The target, FAD synthase from Savagea: MKVYGENELDLDGAIVTIGAFDGLHRGHQQLIQKAQQRAELWGVPLVVYTFDPPPKVFFQNKQLLTPLEEKCQFLRNMQVDYTIFARFDEKYAARSAEKFIEELQRLRPMEVWVGDDFKFGKDQRGTAHMLREHFCTHEFEEITCRAGLRISSSRIRELLEKNQQALANDLLNREAVAMIRGK

The starting binder, a nanobody: QVQLQESGGGLVQAGGSLKLSCTASGLTSSNSALGWFRQIARKKREFVASISVPNGFTNYLDSVKGRFIISRDDAKNTLYLQMNSLKPEDTAVYYCAAVEFGGSYRDDDPKEYWGQGTQVTVSS

Predicted complex (target, then binder):
Amino acid sequence: MKVYGENELDLDGAIVTIGAFDGLHRGHQQLIQKAQQRAELWGVPLVVYTFDPPPKVFFQNKQLLTPLEEKCQFLRNMQVDYTIFARFDEKYAARSAEKFIEELQRLRPMEVWVGDDFKFGKDQRGTAHMLREHFCTHEFEEITCRAGLRISSSRIRELLEKNQQALANDLLNREAVAMIRGK
Amino acid sequence: QVQLQESGGGLVQAGGSLKLSCTASGLTSSNSALGWFRQIARKKREFVASISVPNGFTNYLDSVKGRFIISRDDAKNTLYLQMNSLKPEDTAVYYCAAVEFGGSYRDDDPKEYWGQGTQVTVSS
């Protein structure tokens, strides 16, 4: 797996999936697996576009579920071809939605895969509708756990705060010990 | 509802050219892609070329780059594949394909539509 920062990668075609991927929970894993199936169909690489830190960690001081090194290793084990770790700082958060789209165009995306509530660019002006004006875009619906609740990073943080390790591990589809330390 | 119909296949000598056409009707979304796939006997169907509707980006199988050209005529709802410098290994059934990408509403997978295929045979 090759790792890049924002505006560092140019390709002649790709499947691109975009998200904070904080925790890389079962919902995130399913999204990336679907995108991999599309990349195989088209015979092009898969690019995972993600953020360091995740936007909610930056804006809201939320606890980090997955350290950068662990996130990178997990994506490598999922056989992702390219990962972009965009530095999410004040400068990046101030970028227009149009600048984000210009960056994506450098990958020549055949398909863009995002979560159903994905927002981007300054003041969250960028939407999946805006992506569909520029790229073939699919919004992926999040899955639910056994209790019928949506899998989310916020739910996992709550479970860990309440020492409900077994439930947190189930939503992560792995052991959450390292995430407790990432507080 | 989406209907794809290919034409232009046939027999051609190595080094020759063919132009495939595909009439696409019923596409309701600009969030779509059009393309050509081929199936060589006893092999899996493989990607050949595509064009993305929102941005006009084209992509090609490496072995056909520089020999094949995909294009669209929007007024006629027609997709073309110009095949030049044909080789015997290009012998296959060529399929026109369209993919419509859903929004956030309950559809997790893109919808794929396929033509019936047209035979291209390249003689040595």
């Amino acid at each position: 797996m090759k790792v890049y920062g924002e505006n560092e990668l140019d390709l002649d075609g790709a499947i691109v999936t975009i998200g904070a991927f904080d925790g890389l929970h079962r919902g995130h894993q399913q999204l990336i697996q679907k995108a991999q199936q599309r990349a195989e169909l088209w015979g092009v690489p898969l690019v995972v576009y993600t953020f360091d830190p995740p936007p909610k960690v930056f804006f809201q001081n939320k606890q980090l579920l997955t350290p950068l090194e662990e996130k990178c290793q997990f994506l490598r084990n999922m056989q992702v071809d390219y990962t972009i770790f965009a530095r999410f700082d004040e400068k990046y958060a101030a970028r227009s939605a149009e600048k984000f789209i210009e960056e994506l165009q450098r990958l020549r995306p055949m398909e863009v895969w995002v979560g159903d509530d994905f927002k981007f660019g300054k003041d969250q002006r960028g939407t999946a509708h805006m992506l569909r004006e520029h790229f073939c875009t699919h919004e992926f619906e999040e899955i639910t756990c056994r209790a019928g609740l949506r899998i989310s990073s916020s739910r996992i943080r709550e479970l860990l705060e309440k020492n409900q390790q077994a439930l947190a591990n189930d939503l992560l589809n792995r052991e959450a010990v390292a995430m407790i330390r990432g507080k | 509802q989406v209907q794809l119909q290919e034409s232009g296949g046939g027999l051609v000598q190595a080094g020759g050219s063919l132009k495939l056409s595909c009439t696409a009707s019923g596409l309701t979304s600009s969030n779509s892609a059009l393309g050509w796939f081929r199936q060589i006997a006893r092999k899996k169907r493989e990607f050949v070329a595509s064009i993305s509707v929102p941005n006009g980006f084209t992509n090609y199988l490496d072995s056909v780059k520089g020999r094949f050209i995909i294009s669209r005529d929007d007024a006629k709802n027609t997709l073309y594949l110009q095949m030049n410098s044909l080789k015997p290994e290009d012998t296959a059934v060529y399929y026109c394909a369209a993919v419509e990408f859903g929004g956030s509403y309950r559809d997790d997978d893109p919808k794929e539509y396929w033509g019936q295929g047209t035979q291209v045979t390249v003689s040595s």

The site combines a helix carrying the target's K34, R38, L41 and W42, a stretch from R108 to W113, and another running from R132 into the strand at T137 and H138. The nanobody meets it with framework residues and all three binding loops, CDR1, CDR2 and CDR3. Numbering is sequential along each chain, with no antibody scheme.

Every structure and outcome here is a prediction, not an experimental result. Each candidate carries swaps in the binder and is compared with the reference, the best design so far.

## Candidate 1

In CDR2, P54 rests against the target's F135 and C136. What impact does P54V have?

Predicted binding strength is about the same, so the reference stays. Valine keeps both contacts and adds the target's H134, apparently a fair substitute for the similarly compact proline.

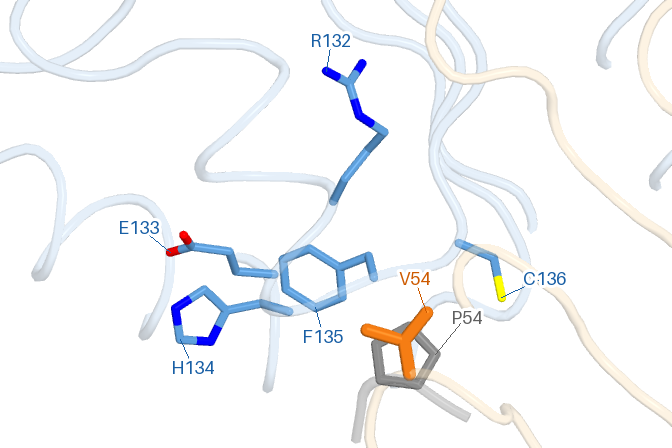
P54V beside the target's H134, F135 and C136, with the old side chain gray, the new one orange and target residues blue. Here and below, any dashes link polar atoms that lie close in one sampled model; the text goes by what most predictions agree on, which may be fewer bonds.

## Candidate 2

N31 in CDR1 touches the target's R132 and C136 and hydrogen-bonds to its T137 backbone; S104 in CDR3 has no lasting partner. What should we expect from N31D with S104R?

Binding is likely impaired, and no reliable pose emerges. Aspartate lacks asparagine's hydrogen-bond donor, which may matter, but either swap could be responsible.

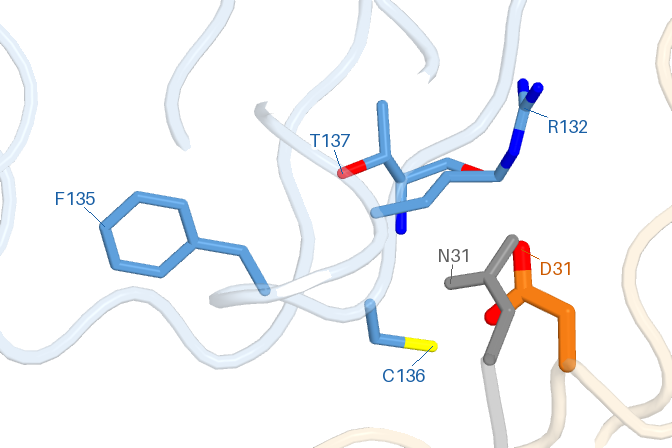
N31D near the target's R132, C136 and T137.

## Candidate 3

In CDR2, S50 lies against the target's W42, and the T58 backbone hydrogen-bonds to its R108. What happens with S50V and T58W?

Binding likely goes down. V50 meets the target's M110 instead, W58 finds no stable partner, and the binder's N59 loses M110. The pair may displace the loop.

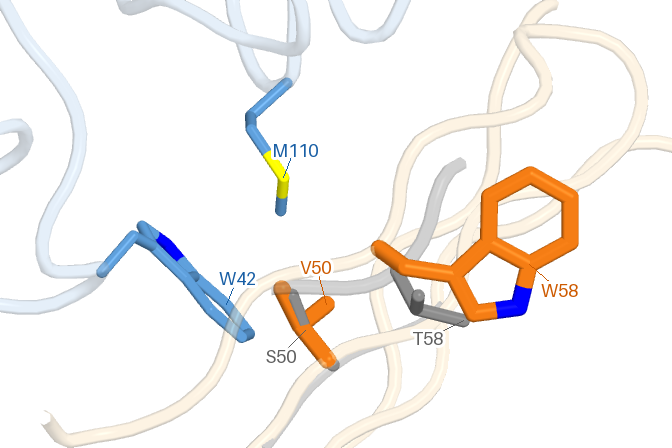
S50V and T58W with the target's W42 and M110, the old binder overlaid on the new pose.

## Candidate 4

S50 touches the target's W42, while in CDR3 the D107 backbone hydrogen-bonds to its H138. Can you tell how binding shifts with S50D and D107E?

The prediction shifts sharply downward, leaving no trustworthy pose. Burying a charge against tryptophan is a plausible cost, though D107E may contribute.

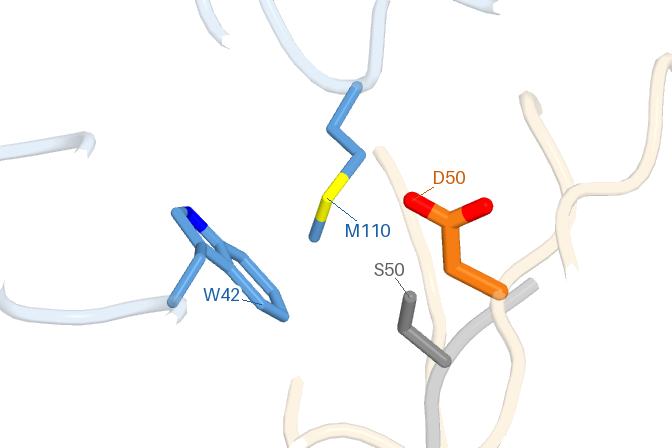
S50D near the target's W42 and M110.

## Candidate 5

P54 contacts the target's F135 and C136, and P110 in CDR3 nestles against its R38 and W113. How is binding affected by P54Y with P110D?

Very negatively, in the prediction, and the binder's placement is uncertain. Tyrosine may be too bulky, or aspartate too polar to replace a ring lying against tryptophan.

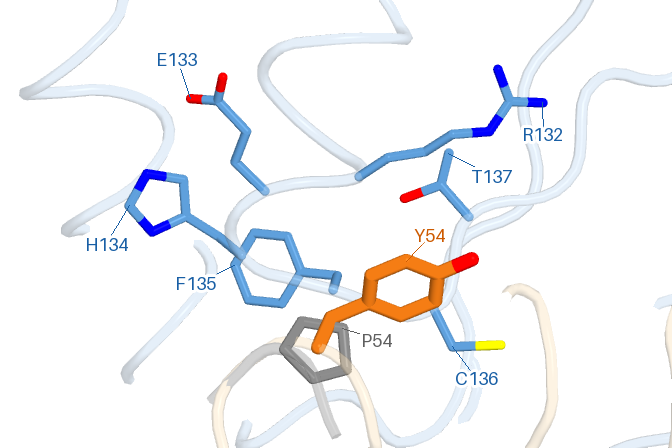
P54Y near the target's H134, F135 and C136.

## Candidate 6

Again we have P54 on the target's F135 and C136, and the T58 backbone bonded to its R108. What is the impact of P54E with T58P?

Predicted binding strength falls steeply, without a dependable pose. Glutamate brings charge to a nonpolar contact and proline constrains the backbone; either could upset CDR2.

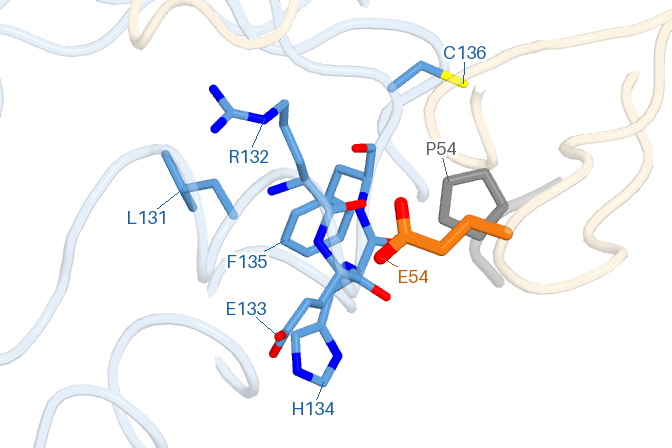
P54E near the target's H134, F135 and C136, overlaid on the earlier design's pose.

## Candidate 7

P54 sits by the target's F135 and C136, and the backbone of D108 in CDR3 hydrogen-bonds to its H138. What outcome do you expect for P54L with D108F?

Binding is likely weaker, and the pose is unresolved. Both swaps add bulk, so crowding is possible at either position.

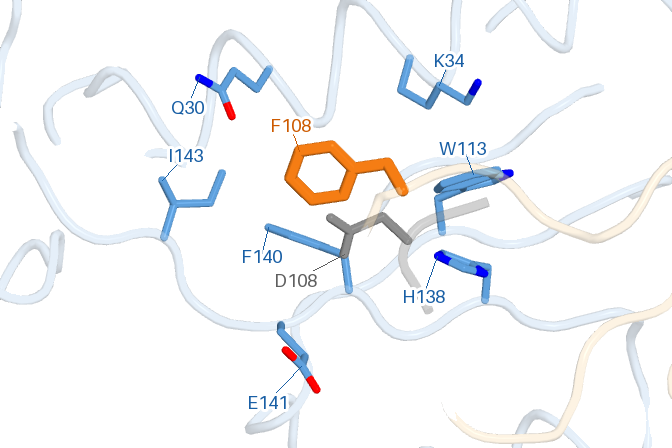
D108F near the target's K34, W113 and H138.

## Candidate 8

F57 in CDR2 leans on the target's R108, and F101 in CDR3 on its E111 and C136. What happens with F57L and F101L?

Binding likely drops. Yet both leucines keep those partners, and L101 adds the target's T137, so the contacts do not explain it. Perhaps arginine prefers an aromatic face at 57.

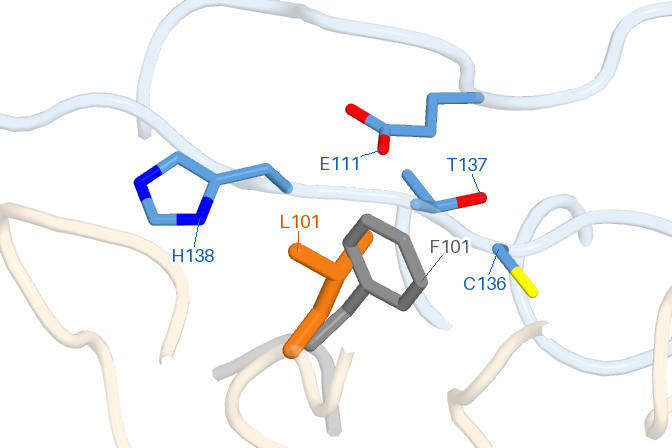
F101L with the target's E111, C136, T137 and H138.

## Candidate 9

N55 in CDR2 hydrogen-bonds to the backbone of the target's H134. Which way, if any, does N55P shift binding?

Far downward, by prediction, with no credible pose. This swap stands alone, so position 55 matters. Proline cannot donate that hydrogen bond and may also distort the loop.

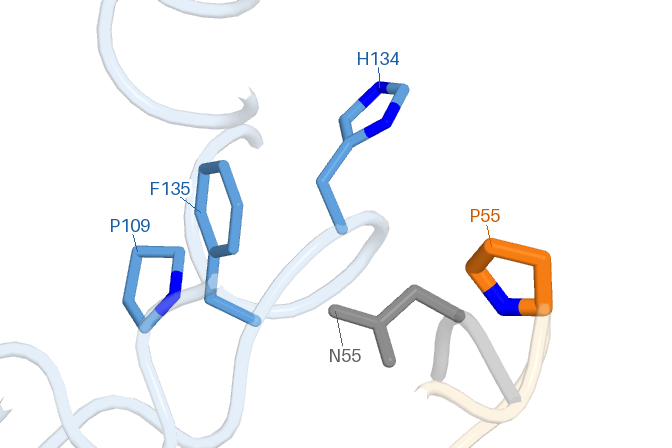
N55P near the target's P109, H134 and F135, overlaid on the earlier design's pose.

## Candidate 10

A33 in CDR1 only grazes the target's C136, and G102 in CDR3 makes no consistent contact. How is binding affected by A33V with G102S?

Positively, in the prediction, and this becomes the reference. V33 reaches the target's W42, M110 and C136, and the binder's F101 gains H138, while S102 remains unpartnered. Valine plausibly fills a hydrophobic gap, though serine could help by steadying CDR3.

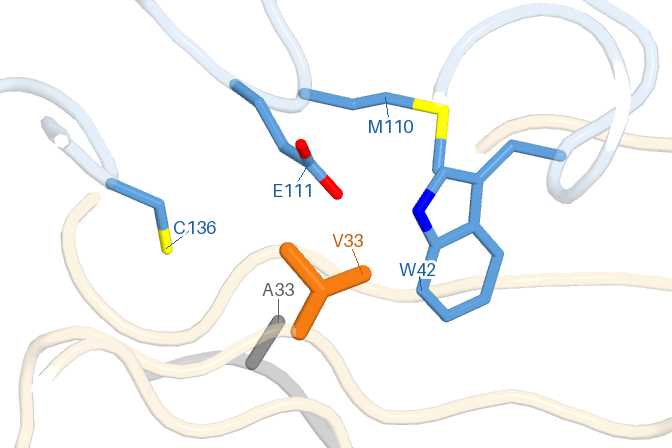
A33V with the target's W42, M110 and C136.

## Candidate 11

P54 still touches the target's F135 and C136, while R106 in CDR3 just brushes its E141. What impact do P54Y and R106H have?

Predicted binding strength decreases greatly, and no pose is convincing. Tyrosine at 54 has now fared badly with two different companions, suggesting limited room without proving it.

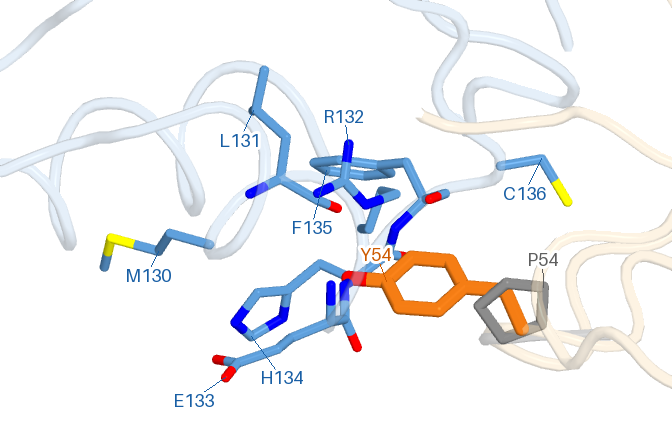
P54Y near the target's H134, F135 and C136, overlaid on the earlier design's pose.

## Candidate 12

P54 contacts the target's F135 and C136; F101 contacts its E111, C136 and H138. What should we expect from P54V with F101L?

Binding is likely much improved, and both swaps enter the reference. V54 adds the target's H134 and L101 its T137. The binder's S102 backbone now hydrogen-bonds to the target's H138 and the E139 backbone, and the binder's P110 gains H138.

Leucine may let CDR3 settle closer to the strand. But P54V was neutral alone, and F101L lost ground alongside F57L, both before A33V and G102S, so the gain may depend on the combination.

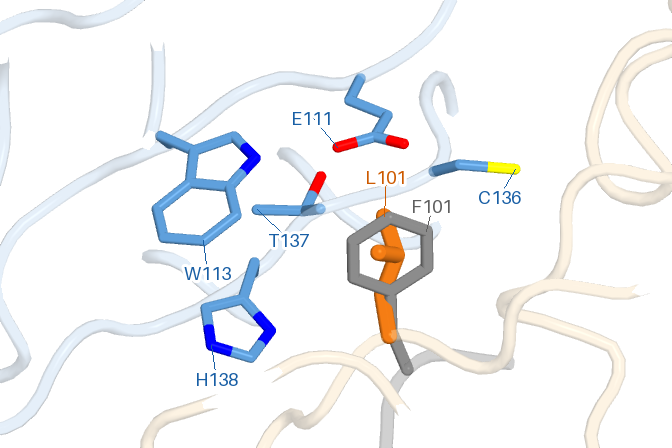
F101L with the target's E111, C136, T137 and H138.

## Candidate 13

D109 in CDR3 forms a salt bridge with the target's K34. What happens with D109P?

Binding likely goes down. Proline holds no partner, and backbone hydrogen bonds vanish from the binder's S102 to the target's E139 and from the binder's D108 to H138. Although N31 regains the target's C136, the lost charge and stiffer backbone seem to unseat CDR3.

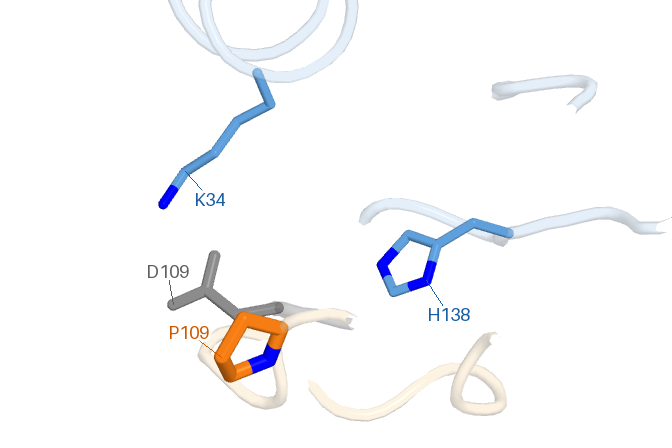
D109P near the target's K34 and H138.

## Candidate 14

S52 in CDR2 makes only glancing contact with the target's C136. Can you tell how S52N shifts binding?

The prediction shifts downward. Asparagine presses against C136 and hydrogen-bonds to the target's M110 backbone, so the contacts alone do not account for the loss.

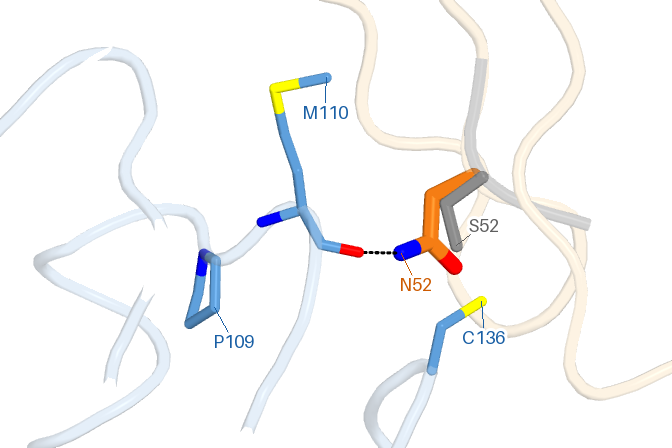
S52N with the target's P109, M110 and C136.

## Candidate 15

N31 hydrogen-bonds to the target's T137 backbone, and F57 covers its R108 and P109. How is binding affected by N31E with F57D?

Very negatively, as modelled, with no settled pose. One swap removes a hydrogen-bond donor and the other an aromatic surface, which the nearby arginine's charge apparently cannot make up for.

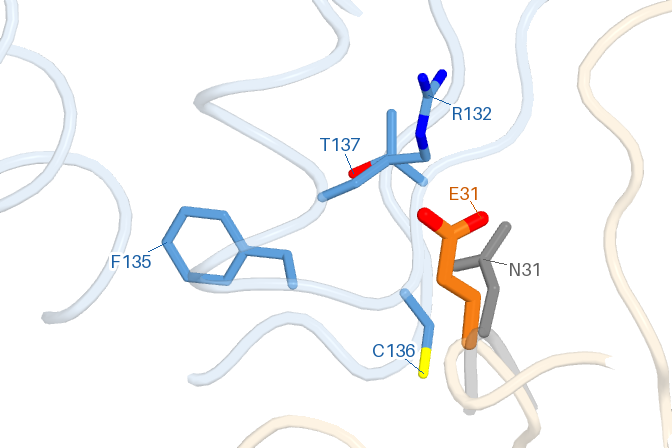
N31E near the target's R132, C136 and T137.

## Candidate 16

V33 touches the target's W42, M110 and C136, and F57 its R108 and P109. What is the impact of V33T with F57Y?

Predicted binding strength decreases. T33 keeps only W42, and Y57 only R108. Each swap introduces a hydroxyl, which may suit these largely nonpolar contacts poorly.

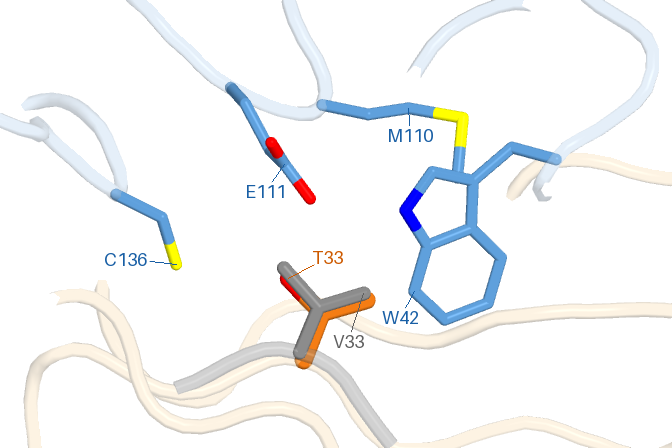
V33T with the target's W42, M110 and C136.

## Candidate 17

P110 fits against the target's R38, W113 and H138. What outcome do you expect for P110V?

Binding is likely impaired. Valine retains only W113, and the binder loses its D108 bond to H138 and its D109 bridge to K34. New contacts from the binder's N31, N59 and V99 do not compensate. Proline's ring probably holds this stretch in shape.

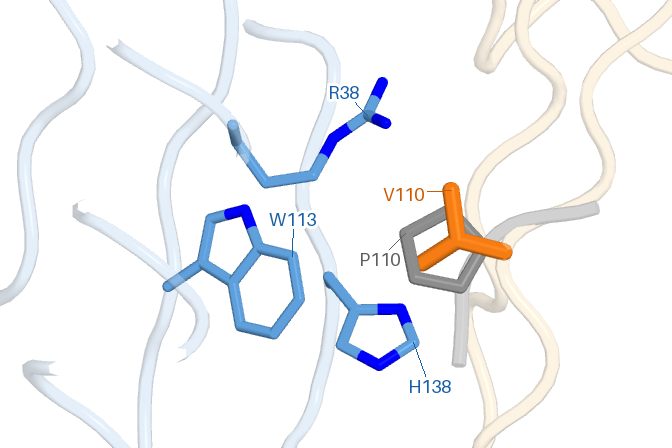
P110V with the target's R38, W113 and H138.

## Candidate 18

S50 lies against the target's W42. What happens with S50V alone?

Binding likely goes up, and the swap is kept. V50 stays on W42, the binder's V33 gains the target's E111, and S52 touches M110 and hydrogen-bonds to its backbone. The binder's N59 and W114 lose the target's M110 and L41, respectively.

Valine probably suits the tryptophan better than serine does. Its poor showing in candidate 3 could reflect T58W or the different reference.

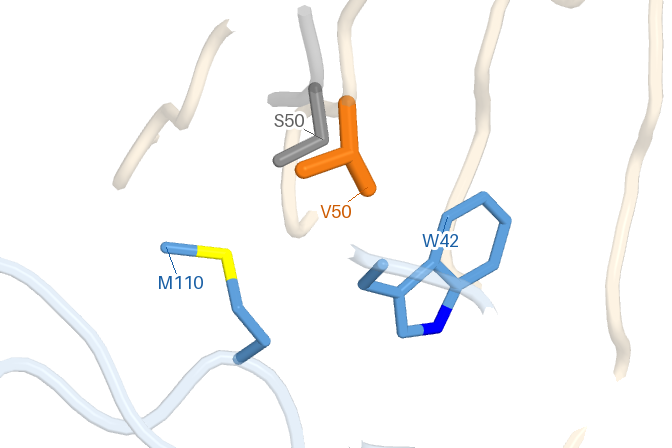
S50V with the target's W42 and M110.

## What the target wants

The best design carries A33V, S50V, P54V, F101L and G102S, and is predicted to bind far better than the start, with a confidently modelled interface.

Its sequence: QVQLQESGGGLVQAGGSLKLSCTASGLTSSNSVLGWFRQIARKKREFVAVISVVNGFTNYLDSVKGRFIISRDDAKNTLYLQMNSLKPEDTAVYYCAAVELSGSYRDDDPKEYWGQGTQVTVSS

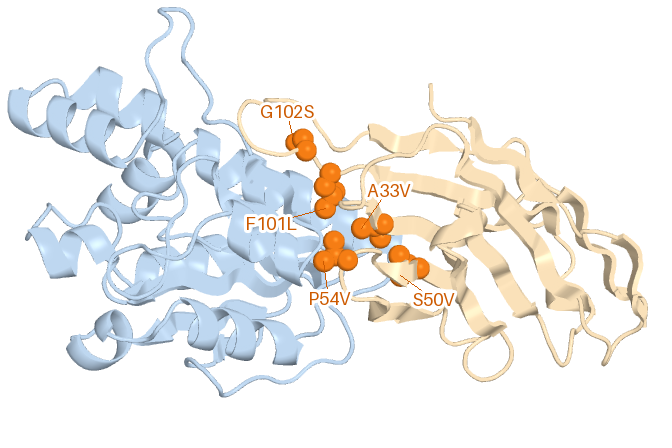
The final complex, with the target pale blue, the binder pale orange and side chains that differ from the start as orange spheres.

The predictions favor compact hydrophobic side chains: valines at binder positions 33 and 50 join framework F37 and F47 around the target's W42, while V54 and L101 flank its C136. Of these swaps, only S50V improves the prediction in a test of its own.

They also favor keeping the binder's N31 and N55 for hydrogen bonds to the target's backbone, a small S52 beside its M110, and F57 against its R108 and P109. In CDR3, the backbones of S102, S104 and D108 hold the target's H138 and E139, D109 and E112 pair with its K34 and R38, and P110 rests on its W113.

They disfavor proline at binder positions 55 and 109, asparagine at 52 and valine at 110. On the weaker evidence of paired swaps, they also argue against acids at 31, 50, 54 and 57, bulk at 54 and 58, and added hydroxyls at 33 and 57.